Biochemist: The target is a bacterial PTS sugar transporter subunit IIA: MSSSHASIDHEQSDTGHNDTASIDDILPIGHIVLGHSTTSKKRLLEDLAGMFAGEGIDLNARTIFSKLIERENLGSTGIGAGVALPHGRIDGLSTTLAIFMSLTEPLDFDAADKQPVNLVFALLVPEHATDVHLNLLAQLAGLFREPDLRAALTASSSAEEIHALLTGSSSKNTDDAS

The starting design is a 69-residue minibinder: MSKKEKKKAIKILQKLFEEVSFDEFLWRAYYEYYPGDEEAKKKYLRLKKKRKAIFKVLMKLKKEVEEMD

The predicted pose of the binder on its target:
Amino acid sequence: MSSSHASIDHEQSDTGHNDTASIDDILPIGHIVLGHSTTSKKRLLEDLAGMFAGEGIDLNARTIFSKLIERENLGSTGIGAGVALPHGRIDGLSTTLAIFMSLTEPLDFDAADKQPVNLVFALLVPEHATDVHLNLLAQLAGLFREPDLRAALTASSSAEEIHALLTGSSSKNTDDAS
Amino acid sequence: MSKKEKKKAIKILQKLFEEVSFDEFLWRAYYEYYPGDEEAKKKYLRLKKKRKAIFKVLMKLKKEVEEMD
């Protein structure tokens, strides 16, 4: 690989497939939770499961929680730099659901860099939507690699601002057009 | 290494650590969705080993800088 933006191994499906779901498609403003208080990774995953279940899908919170914790137990989804991407595959789900959450207190998440997490982007995807799910995870990893984005998300108290930052519609900073 | 040089190395390694950690996460997700893909498994495990090695060096350097303060 000659450059990071040409990291071909995890972006190959981008060029040859219609894995077109975007963050805007899956994250309505009502799914943005500011300043969530929680005490443990398990409690956070339980809270997320309850929020997903409240979205009118025909799945209960216990089932959703079991899929989130099952994935988390394979290895922490705390990927570093204060970010966690909890996710799970659910049989019987017809569309991908997402929740973004900022935490009032940074949470021990057994993250890759052993630093606490304050930014959470959770995904719940249909069992057999593998390419869509991988594409979404790649998009999220790409966004959260940017320190300026992480800082802006952490500093924001506006669900509208967070939504714009995450969906790429935040164009207030036109000076970055180098 | 001077303290200044160690701080510079820490910044470089921290950025590399984050890049490797994000790539490890993606390859782990890929391998879990395609468990018959042994090349994806090898890629994930190689990245995991690399991340752990970088972490060890980072923690050692951070400790050395703290002891110089």

Where does it sit?

Structural biologist: Its first helix lies across a hydrophobic patch including target I79, L85, L134, L137 and A141, bordered by R71, H87 and R145. Its second helix reaches target D113 and K114. All structures and binding effects here are computed predictions, not measurements.

Biochemist: Binder E32 forms a salt bridge with target R71 and touches L74. Is binding up, down or flat after E32→K?

Structural biologist: Down, by prediction, so the start remains the running best. No reliable pose emerges; lysine probably repels target R71.

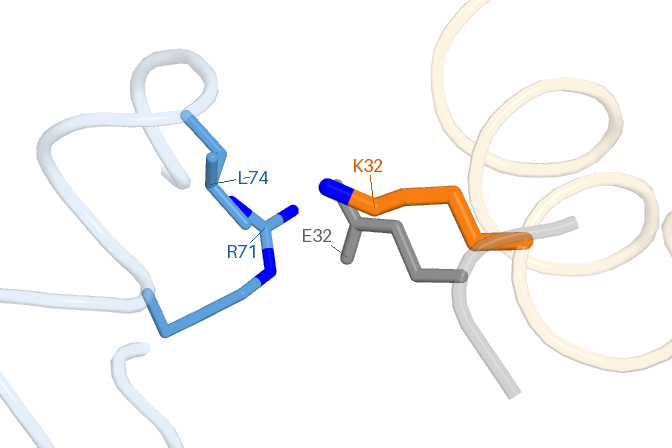
Binder E32→K beside target R71 and L74, with the old side chain gray, the new one orange and target residues blue. Dashes in these pictures mark polar contacts in a single prediction; some don't hold up in repeat predictions, and the text doesn't count them.

Biochemist: Binder E18 pairs with target R150. What does E18→V do to affinity?

Structural biologist: It raises predicted affinity greatly and is kept. Valine only grazes the target, so its own contacts don't explain the gain. The helix may settle better: binder E19 now pairs with target R145, and binder S21 hydrogen-bonds to the backbone of target I79.

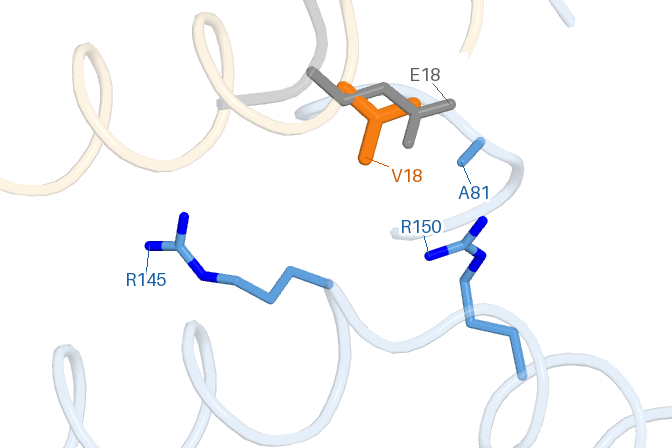
Binder E18→V near target A81, R145 and R150.

Biochemist: Binder F22 rests against target I79, V83, A141, F144 and R145, and binder F25 against target T77, I79, L85, H87 and L137. Does F22→L with F25→I reduce affinity?

Structural biologist: Yes, predicted affinity drops sharply, and the pose becomes uncertain. Smaller side chains probably underfill the patch, though neither substitution can be singled out.

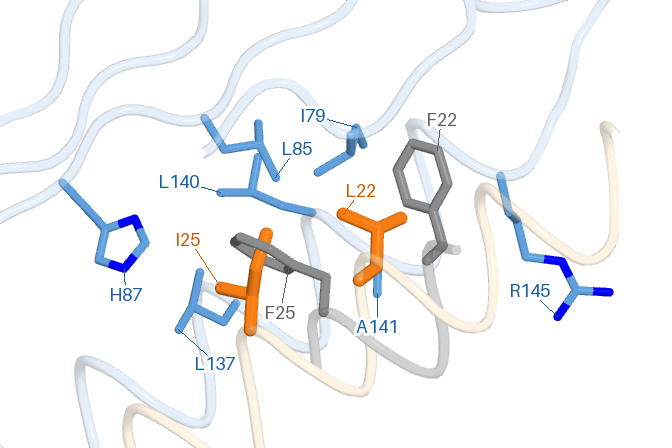
Binder F22→L and F25→I among target I79, L85, H87, L137 and A141.

Biochemist: Binder R28 sits near the like charge of target R71, binder F55 touches target D113 and K114, and binder K62 grazes target Q115. Does a mutant with R28→F, F55→L and K62→E match, exceed or fall short of the running best?

Structural biologist: It exceeds it in predicted binding, and all three carry forward. F28 lies against target R71 and L74, L55 keeps the same partners, and E62 makes no lasting contact. Replacing repulsion with packing plausibly helps, but that change isn't isolated.

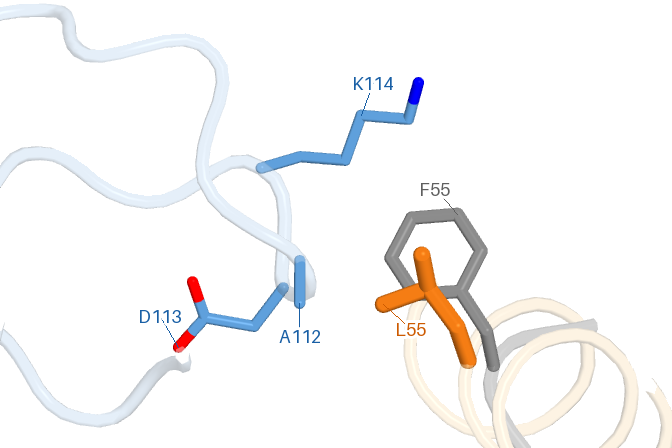
Binder F55→L beside target A112, D113 and K114.

Biochemist: Binder F17 touches target A112 and D113. What happens with F17→L plus the reversals F28→R and L55→F?

Structural biologist: Modelled binding weakens, so the running best stands. L17 loses target A112, F55 loses target D113, and R28 again approaches target R71. Lost packing and renewed repulsion could both contribute.

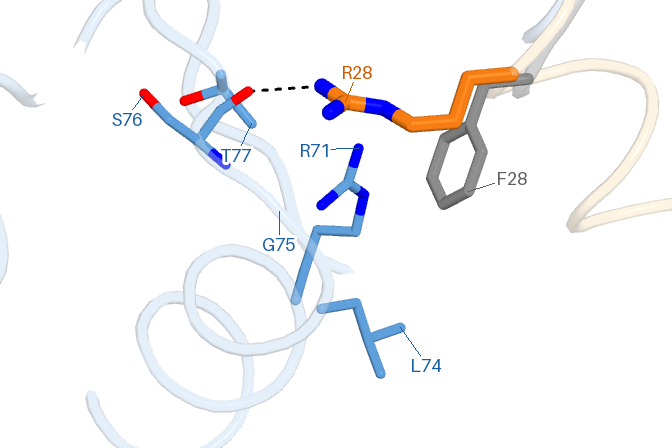
Binder F28→R near target R71, L74, G75 and S76.

Biochemist: Binder A29 scarcely reaches target L134 and L137. Binder Y33 touches target R89, T130 and L134 and hydrogen-bonds to H133. Weaker or stronger with A29→E and Y33→I?

Structural biologist: Stronger in the prediction, and both are kept. E29 takes over the salt bridge to target R71 from binder E32, hydrogen-bonds to target H87 and touches L137. I33 retains target T130 and L134. The new polar contacts may drive the gain, though the substitutions come together.

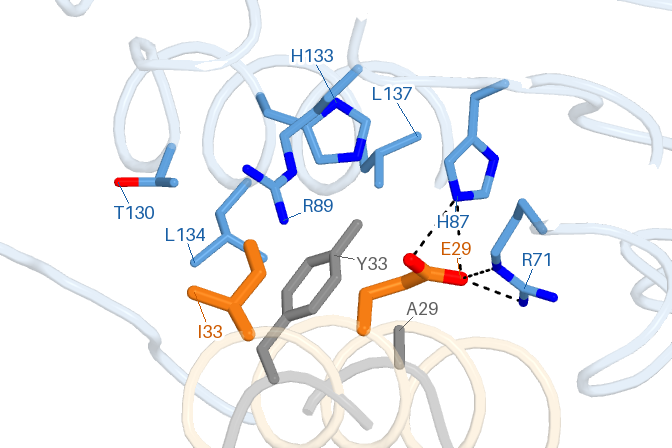
Binder A29→E and Y33→I among target R71, H87, T130, H133 and L134.

Biochemist: Back to binder F17, against target A112 and D113. Up, down or flat with F17→Y?

Structural biologist: Far down, as modelled. Tyrosine keeps both partners and adds a hydrogen bond to the backbone of target A112, so the contacts don't explain the loss.

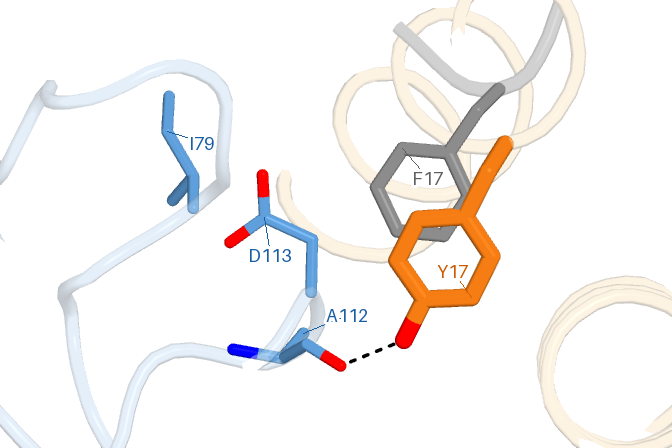
Binder F17→Y beside target I79, A112 and D113.

Biochemist: Binder F25 covers the hydrophobic patch, E29 engages target R71 and H87, and binder Y34 skims target T130, D131 and L134. What do F25→Y, E29→L and Y34→H do to affinity?

Structural biologist: They greatly reduce predicted affinity, leaving no dependable pose. Burying a hydroxyl and removing the carboxylate are both plausible causes.

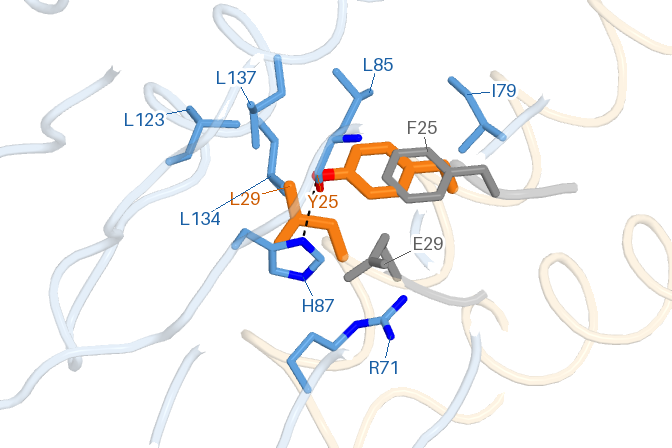
Binder F25→Y and E29→L among target R71, I79, L85, H87 and L137.

Biochemist: Binder D23 pairs with target R145, while binder Y30 and E32 touch target L134 and L74, respectively. Do D23→N, Y30→K and E32→M reduce affinity?

Structural biologist: No, predicted affinity seems steady, and the running best stays. N23 loses the salt bridge, while K30 and M32 preserve the packing. New hydrogen bonds from binder Y34 to target T130 and D131 may compensate.

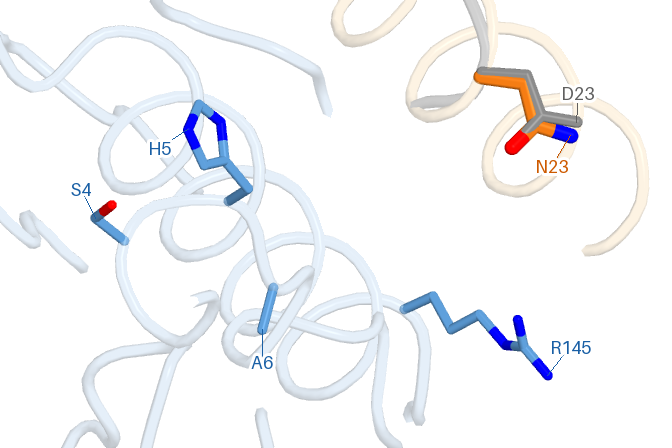
Binder D23→N near target S4, H5 and R145.

Biochemist: Binder F22 and F25 fill the patch, and F28 leans on target R71 and L74. Does the F22→N, F25→Y, F28→L mutant match, exceed or fall short of the running best?

Structural biologist: Its computed binding falls far short. Of their target partners, N22 keeps only A141, adding a hydrogen bond to its backbone, Y25 only I79, and L28 only L74. Losing so much packing probably loosens the helix.

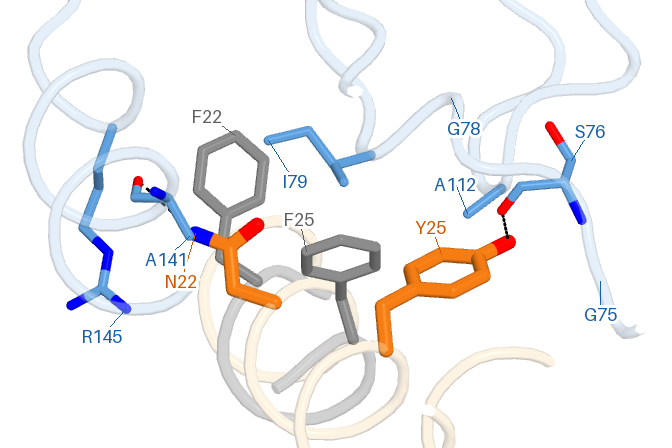
Binder F22→N and F25→Y near target I79, A141 and R145.

Biochemist: Binder I33 contacts target T130 and L134. What happens with I33→P?

Structural biologist: Binding is predicted to get much weaker. Proline merely brushes target R89 and T130 and, lacking a backbone amide hydrogen, may distort the helix end.

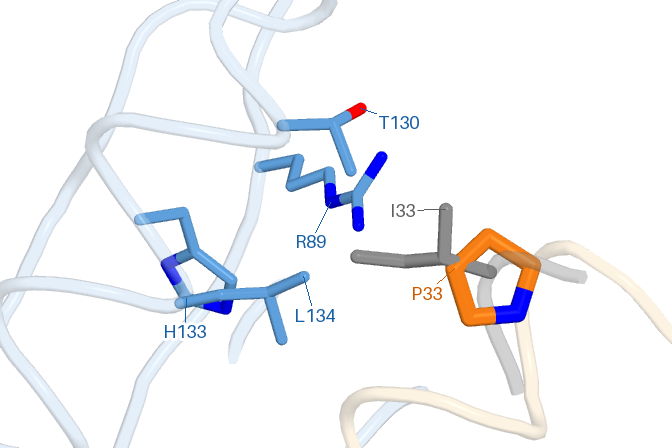
Binder I33→P beside target R89, T130, H133 and L134.

Biochemist: Binder E19 pairs with target R145, binder S21 bonds to the backbone of target I79, and binder E29 holds target R71 and H87. Weaker or stronger with E19→Q, S21→R and E29→D?

Structural biologist: Neither, by prediction, so none is kept. The salt bridges to target R145 disappear, perhaps offset by new hydrogen bonds from R21 to the target backbone at S76 and G78. D29 keeps glutamate's partners and adds target H133, suggesting either acid fits.

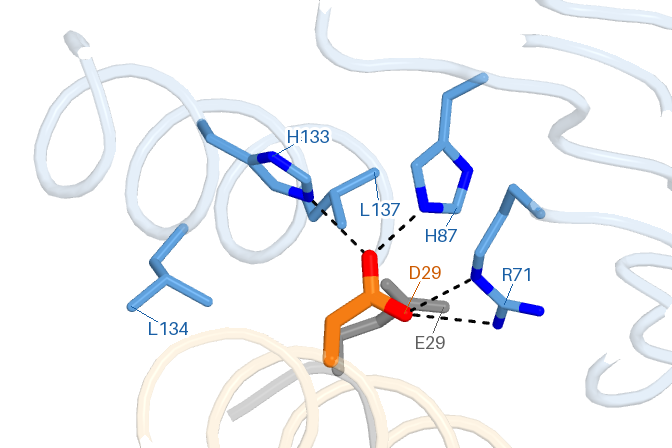
Binder E29→D among target R71, H87, H133 and L137.

Biochemist: Binder E19 has a backbone hydrogen bond as well as its salt bridge with target R145. Up, down or flat after E19→M alone?

Structural biologist: Flat, as computed, and it isn't adopted. Methionine hardly reaches target R145, so those bonds appear dispensable.

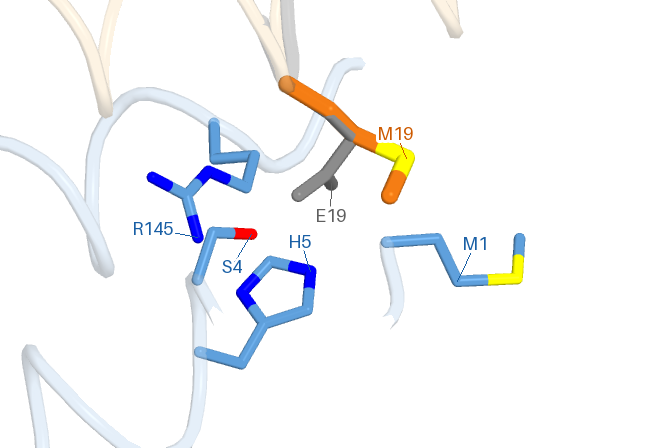
Binder E19→M near target M1, S4, H5 and R145.

Biochemist: Binder E29 contacts target R71, H87 and L137. What does E29→I alone do to affinity?

Structural biologist: It cuts predicted affinity severely, with no trustworthy pose. Isoleucine can supply neither the salt bridge nor the hydrogen bond, which probably explains the drop.

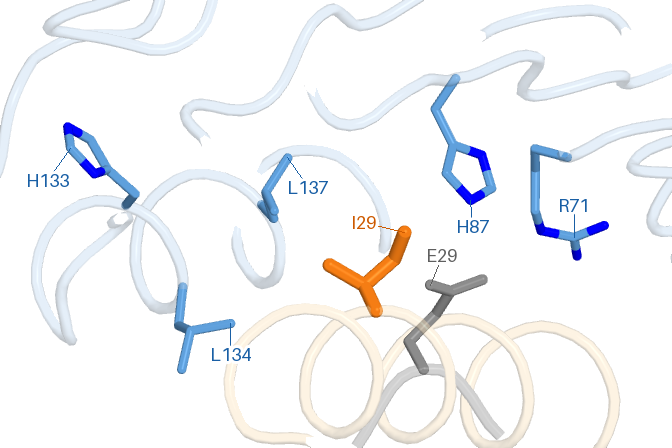
Binder E29→I among target R71, H87, H133 and L137.

Biochemist: Binder V18 touches target R145, binder D23 pairs with that arginine, and binder F25 sits on the patch. Do V18→K, D23→M and F25→Y reduce affinity?

Structural biologist: Yes, expected affinity falls steeply, and the binder's placement is unresolved. Lysine may repel target R145. Every mutant containing F25→Y fares badly, though it never appears alone.

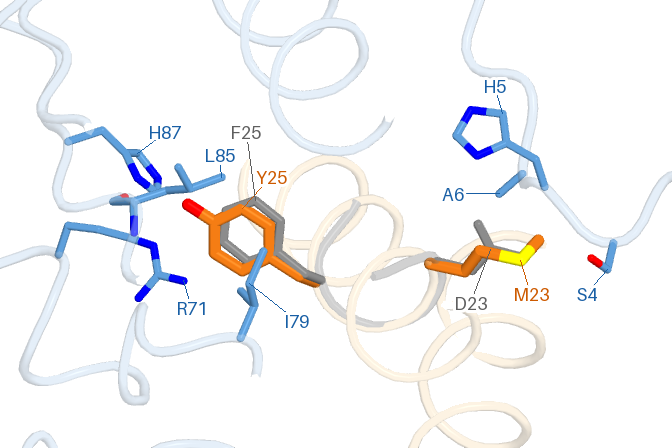
Binder F25→Y and D23→M, laid onto the earlier design's pose, near target S4, H5, I79, L85 and H87.

Biochemist: Binder E19 pairs with target R145, binder F22 touches target I79, A141, F144 and R145, and binder Y30 meets target L134. Does the E19→D, F22→Y, Y30→M mutant retain, exceed or fall short of the running best's binding?

Structural biologist: It roughly retains it in the prediction and isn't carried forward. D19 and M30 keep their contacts, and Y22 adds a hydrogen bond to the backbone of target G80. Preserving the ring probably preserves the fit.

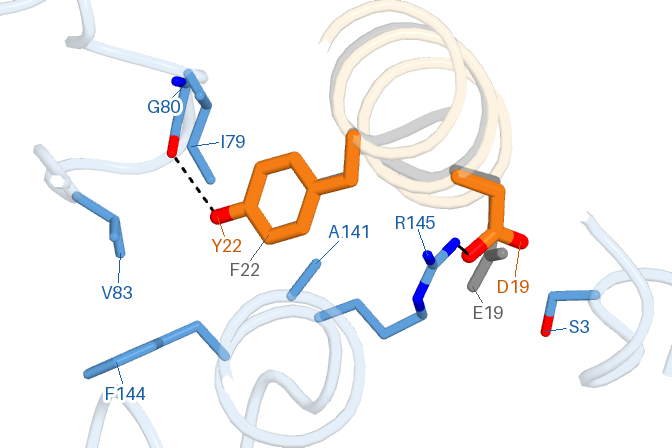
Binder F22→Y and E19→D among target I79, G80, A141, F144 and R145.

Biochemist: Which design is best overall?

Structural biologist: The one carrying E18→V, R28→F, A29→E, Y33→I, F55→L and K62→E, predicted to bind far better than the start, with a confidently modelled interface: MSKKEKKKAIKILQKLFVEVSFDEFLWFEYYEIYPGDEEAKKKYLRLKKKRKAILKVLMKLEKEVEEMD

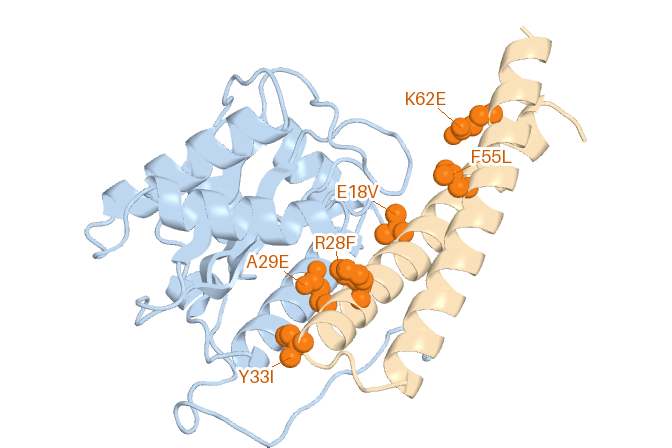
The final complex, with the target pale blue, the binder pale orange and side chains that differ from the start as orange spheres.

Biochemist: What does this target want from a binder?

Structural biologist: The predictions favor a helix presenting F22, F25 and L26 to the hydrophobic patch, with an acid at binder position 29 facing target R71 and H87. Around that core, they favor binder F17 and V18, plus F28 and I33, which each arrive with other substitutions. Binder position 22 appears to accept tyrosine, and 19, 21, 23 and 30 tolerate some change.

They disfavor tyrosine at binder position 17 and probably 25, glutamate at 18, hydrophobic replacements at 29, proline at 33, shrinking the central aromatics, and positive charge at 32 and probably 28, beside target R71.